A minibinder against cindoxin

The binder covers an acidic helical face of cindoxin, from Actinomycetes, along with neighboring loops rich in glycine, threonine and tyrosine.

Target: MNVIILYGTESGNAEMVADDVAEFLGDNDFDATVTAMDDFDVTGFDDLTAGDTRLLLITSTYGEGGLPATAEPLHSELSGSRPDLTGIEFLAFGLGDSTYETYNNAVDVLSAAFTDLGARLVGEIGRHDAASGEDPSEIAIDWARVALVESAALAV

Starting binder: LLDLDDVDRFSAAELRALIRFYARYFKDRMLASLARVRRARRRRGGDRAEVERLRREFLALAAEYHRYITRLREAYAAQSGGDLAEVRRLSPQG

Computed backbone of the complex, before any changes:
Amino acid sequence: MNVIILYGTESGNAEMVADDVAEFLGDNDFDATVTAMDDFDVTGFDDLTAGDTRLLLITSTYGEGGLPATAEPLHSELSGSRPDLTGIEFLAFGLGDSTYETYNNAVDVLSAAFTDLGARLVGEIGRHDAASGEDPSEIAIDWARVALVESAALAV
Amino acid sequence: LLDLDDVDRFSAAELRALIRFYARYFKDRMLASLARVRRARRRRGGDRAEVERLRREFLALAAEYHRYITRLREAYAAQSGGDLAEVRRLSPQG
């Protein structure tokens, strides 16, 4: 199974998490690639409807619930061109801080944009809380183990 | 670096300036640290132990960033009557 990881980041935390999750998935026989959301062309979605590839969205939240800078172009393009994402499956993981009322809002905003265009969210959104003091990559890998690796084994 | 035991002596305006400064200070250093991790990971036959060492250095910067910003925000709230909206716009949540 192929996994395309798209990350949105301001300070590098989500990019580090994306790299660590990709390494974990590679160690579990997935083909995982990492691309910044602002480097991803929405025409690339046309190649994903074959059913052997899933998206994994990994994003931090900026300020009072805004998207990080690298995620803004993708969200704007989804809103503007409104591609048909029917047949695309995705998973999502967010980095946030529970001391904010807008905790993890960016992953919810992006996930809603994808589902509004016909994509299917697989499982539950994973979340890391900076207030916990836990390593965000460890939390994301634990979540991905259940959401991607163990779920794929059960489907066989 | 500022001694975080001293932040209660600053005005709200000074704390906002410190939050802006440290958000940029740590962002620059975290991105540089991340670049080193990515280079080590991309090398042919990459050294997993070296990647892990560099990754831990990045995590330490991220933890310091969170510690500084959280403490400065708390001090700002004490000076501003709890209105954090302006300073929350200056940094990521995570």
């Amino acid at each position: 199974m192929n996994v395309i990881i798209l990350y949105g980041t301001e300070s590098g935390n989500a990019e580090m998490v994306a790299d660590d999750v990709a390494e974990f998935l590679g160690d579990n026989d997935f083909d995982a690639t990492v691309t910044a959301m602002d480097d991803f062309d929405v025409t690339g979605f046309d190649d994903l409807t074959a059913g052997d590839t899933r998206l994994l969205l990994i994003t931090s939240t900026y300020g009072e619930g805004g998207l990080p800078a690298t995620a803004e172009p993708l969200h704007s393009e989804l809103s503007g061109s409104r591609p048909d994402l029917t047949g695309i499956e995705f998973l999502a993981f967010g980095l946030g801080d529970s001391t904010y009322e807008t905790y993890n809002n960016a992953v919810d905003v992006l996930s809603a944009a994808f589902t509004d265009l016909g994509a299917r969210l697989v499982g539950e959104i994973g979340r890391h809380d900076a207030a916990s003091g836990e390593d965000p990559s460890e939390i994301a890998i634990d979540w991905a183990r259940v959401a991607l690796v163990e779920s794929a084994a059960l489907a066989v | 670096l500022l001694d975080l035991d001293d932040v209660d002596r600053f005005s709200a305006a000074e704390l906002r300036a410190l939050i802006r400064f440290y958000a940029r200070y740590f962002k620059d250093r975290m991105l540089a640290s991340l670049a080193r991790v990515r280079r080590a990971r991309r090398r042919r036959g990459g050294d997993r132990a070296e990647v892990e060492r560099l990754r831990r250095e990045f995590l330490a910067l991220a933890a310091e960033y969170h510690r500084y910003i959280t403490r400065l925000r708390e001090a700002y709230a004490a000076q501003s009557g709890g209105d954090l909206a302006e300073v929350r716009r200056l940094s990521p949540q995570g």

The binder's second and third helices lie across the target's Met16 and nearby carboxylates, while its tail runs between the loops bearing the target's Tyr62 and Tyr100. All structures and outcomes here are predictions, with no measured affinities behind them. Each step edits the current lead, initially this starting binder.

We begin with p.Arg55Lys in the third helix, where the arginine rests on the target's Met16 and forms salt bridges with Asp20 and Asp135. In simulations, the variant is predicted to bind about as favorably as the current lead, which stays. Lysine keeps Met16 and Asp20 but loses Asp135, suggesting that a long cation suffices without that link.

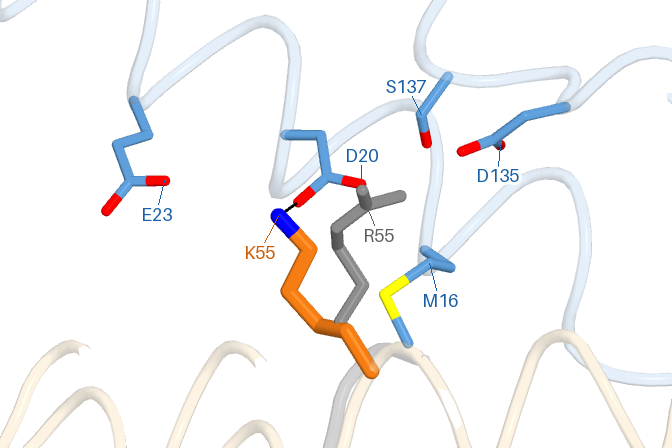
p.Arg55Lys near Met16, Asp20 and Asp135, with the old side chain gray, the new one orange and target residues blue. In every panel, a dashed line is a polar contact in that particular model; the text counts only contacts that most of the models share.

Next is p.Phe58Leu/p.Arg89Thr. Phe58, in the third helix, lies against the target's Gly12, Asn13 and Met16; Arg89, in the tail, hydrogen-bonds through its backbone to the target's Tyr62. With both in place, predicted binding falls. Threonine keeps that bond and adds contact with the target's Glu64, but leucine reaches only Met16. Losing the ring's broad coverage is a plausible, unisolated cause.

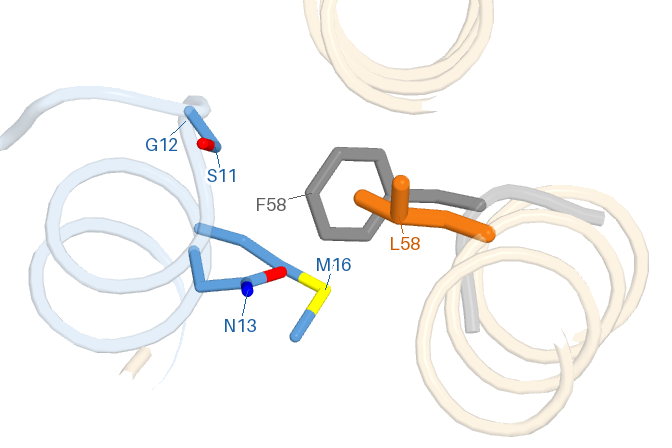
p.Phe58Leu beside the target's Gly12, Asn13 and Met16.

In the second helix, p.Arg41Lys replaces an arginine paired with the target's Asp19, Asp20 and Glu23. This form is predicted to grip much less tightly. Lysine loses Asp19, and the binder's Val37 and Arg55 slip off Met16. Arginine's broad guanidinium probably spans these carboxylates as a single amine cannot.

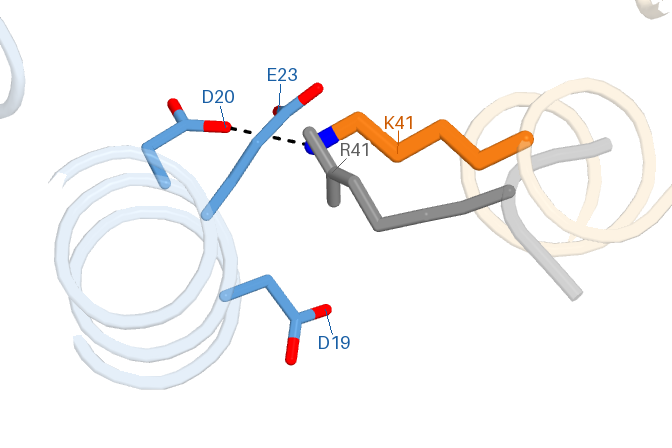
p.Arg41Lys with the target's Asp19, Asp20 and Glu23.

The pair p.Lys27Phe/p.Leu90Phe alters a second-helix salt bridge to the target's Glu10 and a tail residue whose backbone bonds to Tyr62. The modelled complex is far less favorable. Phe27 leans on the target's Ser11, Phe90 only grazes Tyr62, and the tail loses its bonds to Gly63. Lost charge pairing and a displaced tail could both contribute.

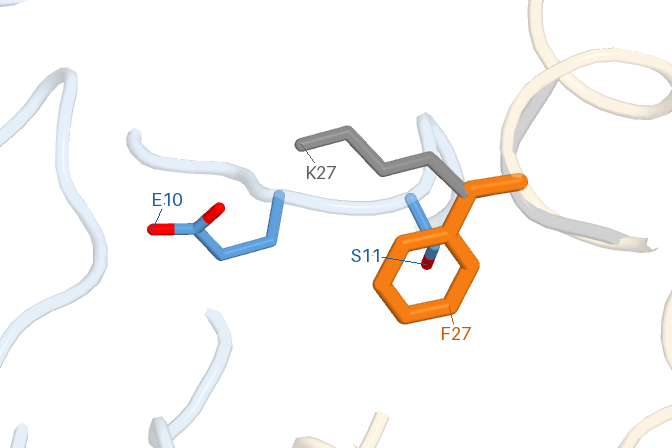
p.Lys27Phe near the target's Glu10 and Ser11.

Then comes p.Met30Phe/p.Ala62Val. Met30, in the second helix, sits on the target's Ser11; Ala62, in the third, just brushes Asn13. Computed binding drops sharply. The replacements make similar contacts, but the binder's His66 loses the target's Asp97 and Ala130. Added bulk at either position may push the helices away.

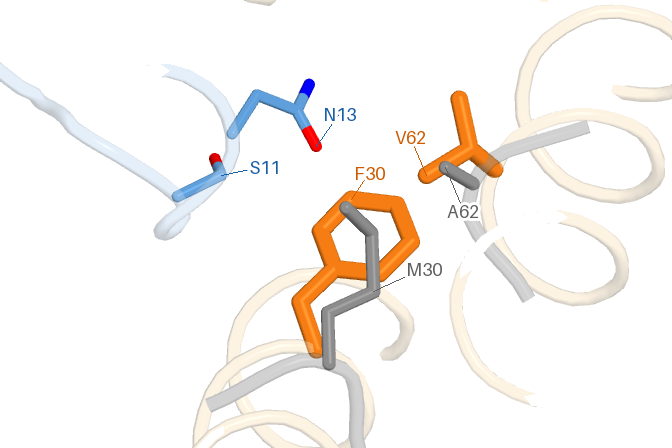
p.Met30Phe/p.Ala62Val with the target's Ser11 and Asn13.

The edit p.Arg48Asn replaces a third-helix arginine that bridges the target's Glu23 and Asp27. The predicted grip loosens. Asparagine finds no lasting partner, presumably being too short and lacking the complementary charge.

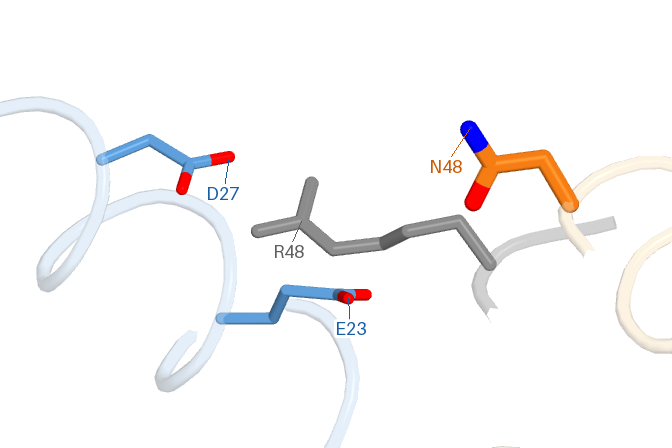
p.Arg48Asn opposite the target's Glu23 and Asp27.

With p.Arg55Ala/p.Pro92Val, we change the arginine serving the target's Met16, Asp20 and Asp135, and a tail proline resting on Tyr62. In simulations, this variant is predicted to bind much less favorably. Valine retains Tyr62 and adds Glu10, whereas alanine gives up the salt bridges and hardly reaches Met16. Since lysine is tolerated at 55, I suspect the missing long cation, though valine may share responsibility.

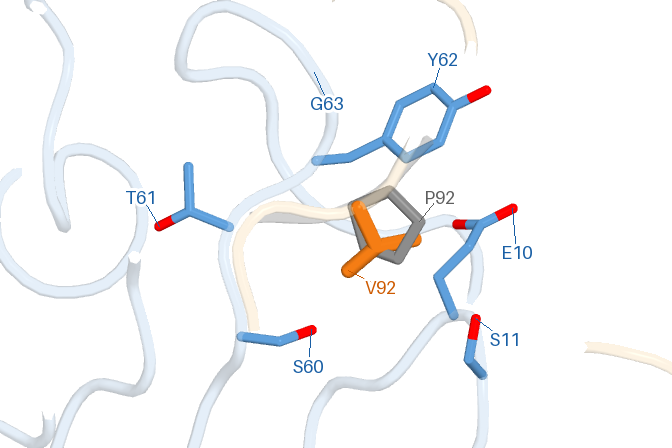
p.Pro92Val among the target's Glu10, Ser11 and Tyr62.

The step p.Arg48His returns to the partner of the target's Glu23 and Asp27. Expected binding falls. Like asparagine, the shorter, mostly neutral histidine holds no steady contact, again pointing to reach and charge.

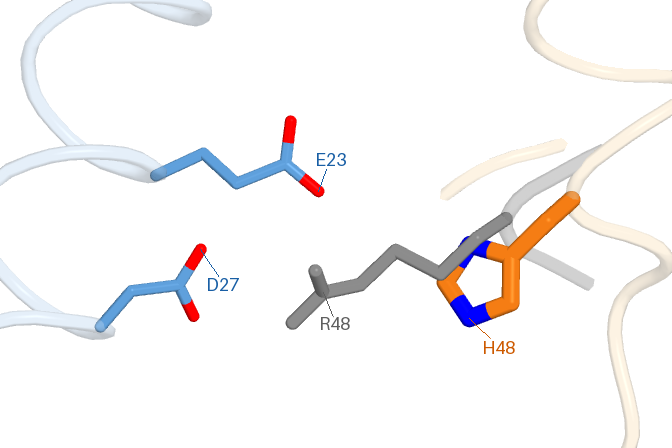
p.Arg48His opposite the target's Glu23 and Asp27.

In p.Arg41Tyr/p.Arg73His, the first arginine pairs with the target's Asp19, Asp20 and Glu23; the second, in the third helix, hydrogen-bonds to Thr99 and Tyr100. This form is predicted to hold far less tightly. Tyrosine merely leans on Glu23, and histidine scarcely meets Tyr100. Polar links vanish at both sites, so either could explain the loss.

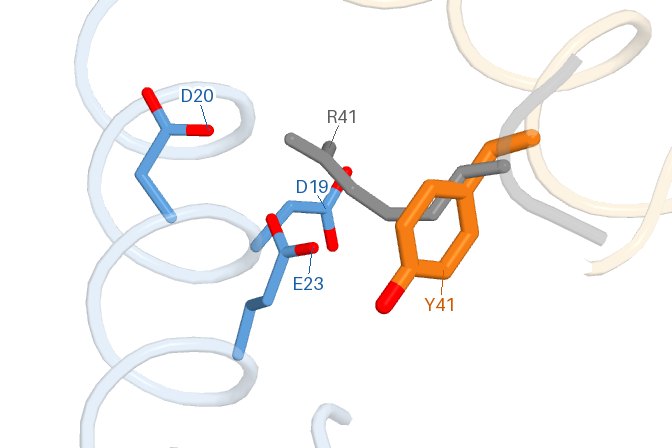
p.Arg41Tyr with the target's Asp19, Asp20 and Glu23.

The tail edits p.Leu84Asn/p.Ala85Asn replace residues that only skim the target's Glu64. The variant is predicted to bind less favorably than the current lead. Neither asparagine gains a firm contact, and the binder's bonds around the target's Thr99 and Tyr100 rearrange. The local contacts explain little; the tail's shape may have changed.

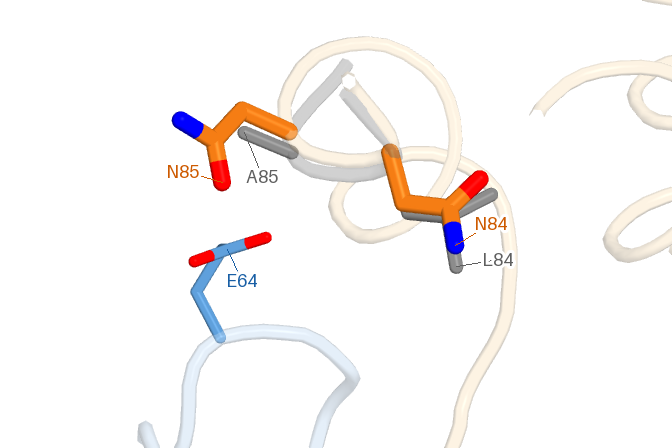
p.Leu84Asn/p.Ala85Asn near the target's Glu64.

Now p.Met30Tyr alone changes the methionine on the target's Ser11. Predicted binding falls steeply. The variant has no reliable placement, so its contacts cannot be read. Together with the phenylalanine variant, it hints that a rigid ring fits poorly where flexible methionine lies.

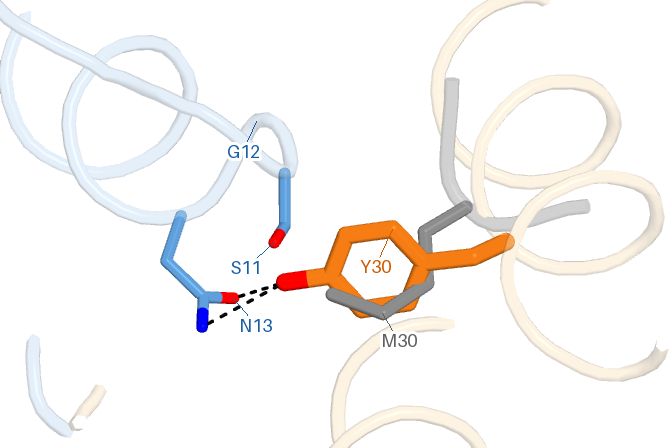
p.Met30Tyr near the target's Ser11, Gly12 and Asn13.

Next, p.Ala62Ser/p.Pro92Asp changes the alanine beside the target's Asn13 and the proline on Tyr62. This form is predicted to grip more tightly and becomes the current lead. Ser62 hydrogen-bonds to Asn13, while Asp92 keeps Tyr62, touches Glu10 and bonds to Ser11's side chain and backbone. Small polar groups seem to suit this loop, although neither edit can be credited alone.

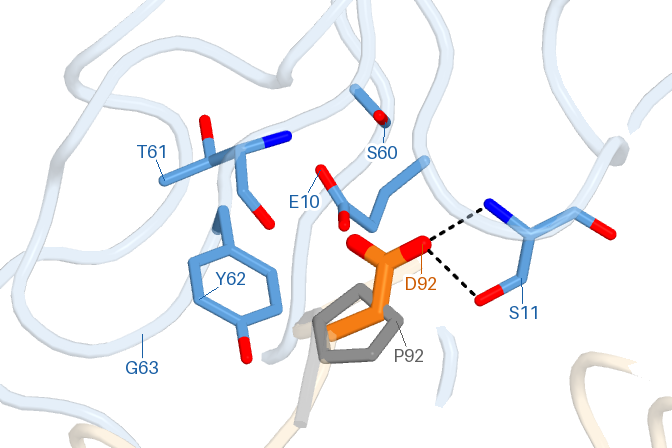
p.Pro92Asp among the target's Glu10, Ser11 and Tyr62.

On that background, p.Arg41Leu replaces an arginine now paired with the target's Asp19 and Asp20. The variant is computed to bind less favorably. Leucine makes no persistent contact, and the binder's Arg48 loses Asp27. A hydrocarbon presumably offers this acidic patch little.

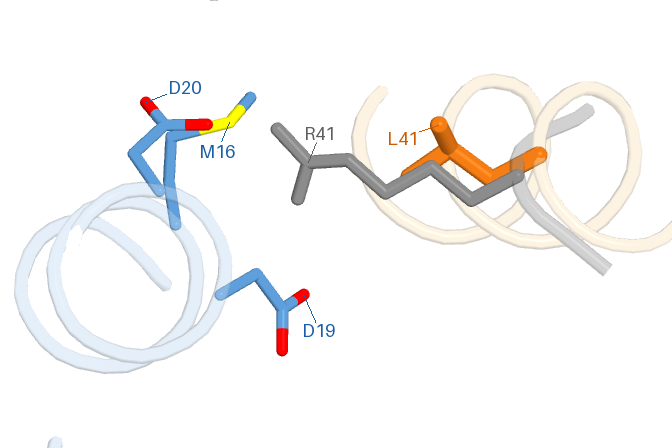
p.Arg41Leu with the target's Met16, Asp19 and Asp20.

Both edits in p.Leu31Gln/p.Arg38Asn lie in the second helix, where Leu31 touches the target's Ser11 and Arg38 bridges Glu15 and Asp19. Computed binding declines. Glutamine bonds to the backbone of the target's Glu10 and asparagine to Glu15, but these neutral bonds apparently cannot replace the packing and salt bridges.

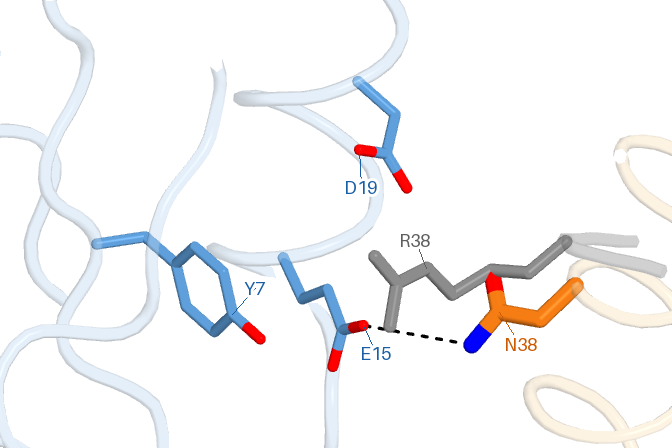
p.Arg38Asn with the target's Glu15 and Asp19.

In the tail, p.Arg88Asn replaces an arginine that pairs with the target's Glu64, lies on Tyr100 and bonds to Thr99's backbone. The predicted grip tightens, and this becomes the current lead. Asparagine hydrogen-bonds to Glu64 and still touches Tyr100, while the binder's Arg73 picks up Thr99's backbone. Perhaps the shorter side chain makes room for Arg73; the contacts alone do not explain the gain.

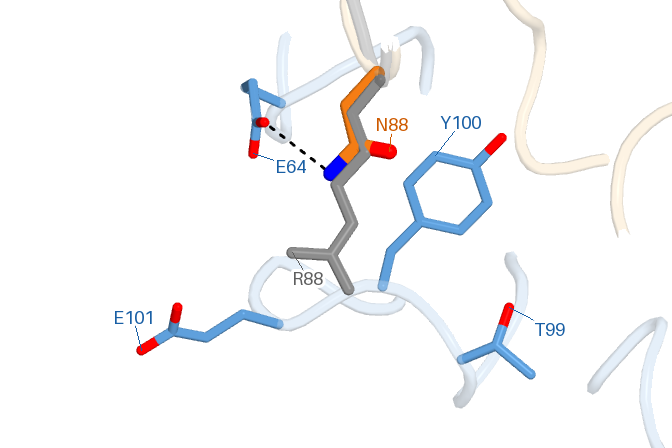
p.Arg88Asn with the target's Glu64, Thr99 and Tyr100.

The edit p.Asp92Met replaces the aspartate that bonds to the target's Ser11 and touches Glu10 and Tyr62. In simulations, predicted binding is about as favorable, so the current lead stays. Methionine gives up Ser11 but extends its packing to Ser60, Thr61 and Pro68, while some tail backbone bonds shift. Packing can apparently substitute for hydrogen bonding here.

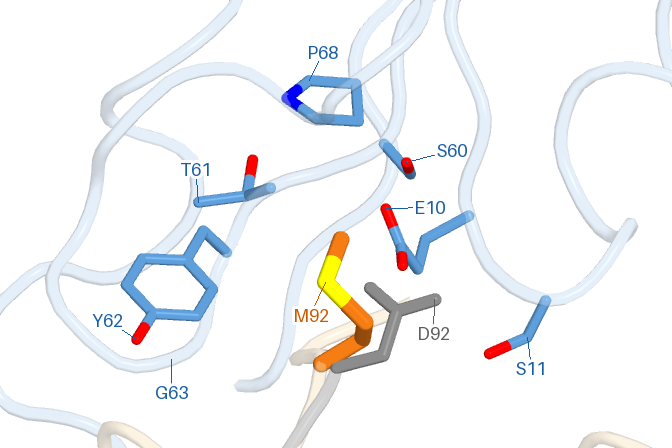
p.Asp92Met among the target's Ser11, Thr61, Tyr62 and Pro68.

The best design carries p.Ala62Ser/p.Arg88Asn/p.Pro92Asp. It is predicted to bind far better than the start, with a confidently modelled interface.

Final binder: LLDLDDVDRFSAAELRALIRFYARYFKDRMLASLARVRRARRRRGGDRAEVERLRREFLALSAEYHRYITRLREAYAAQSGGDLAEVNRLSDQG

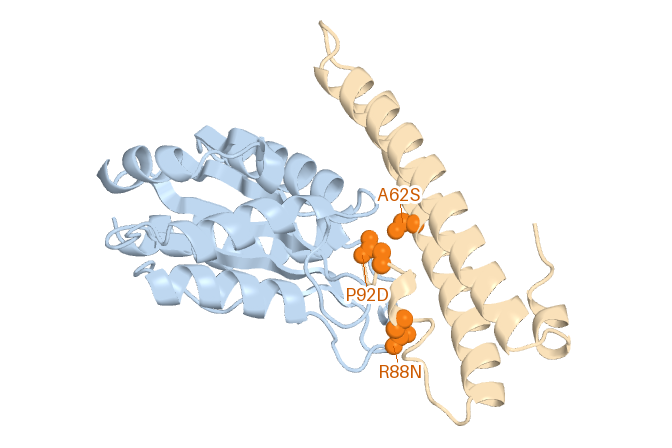
The final complex, with the target pale blue, the binder pale orange and the changed side chains as orange spheres.

Along the target's acidic helix, the predictions favor long cations: arginine at binder positions 41 and 48, arginine or lysine at 55, and probably Lys27 and Arg38. Even lysine falls short at 41. Binder Leu34, Val37 and Phe58 cover the target's Met16, while position 30 prefers methionine to the aromatic rings tried. Against the loops, the predictions favor asparagine at 88 and, at least together, serine at 62 with aspartate or methionine at 92. Binder Arg73, the tail's backbone bonds and Gln93, itself never edited, also tie into these loops and look worth preserving. The things to avoid are neutral residues opposite the helix's carboxylates, extra bulk at 30, and changes that unseat the tail.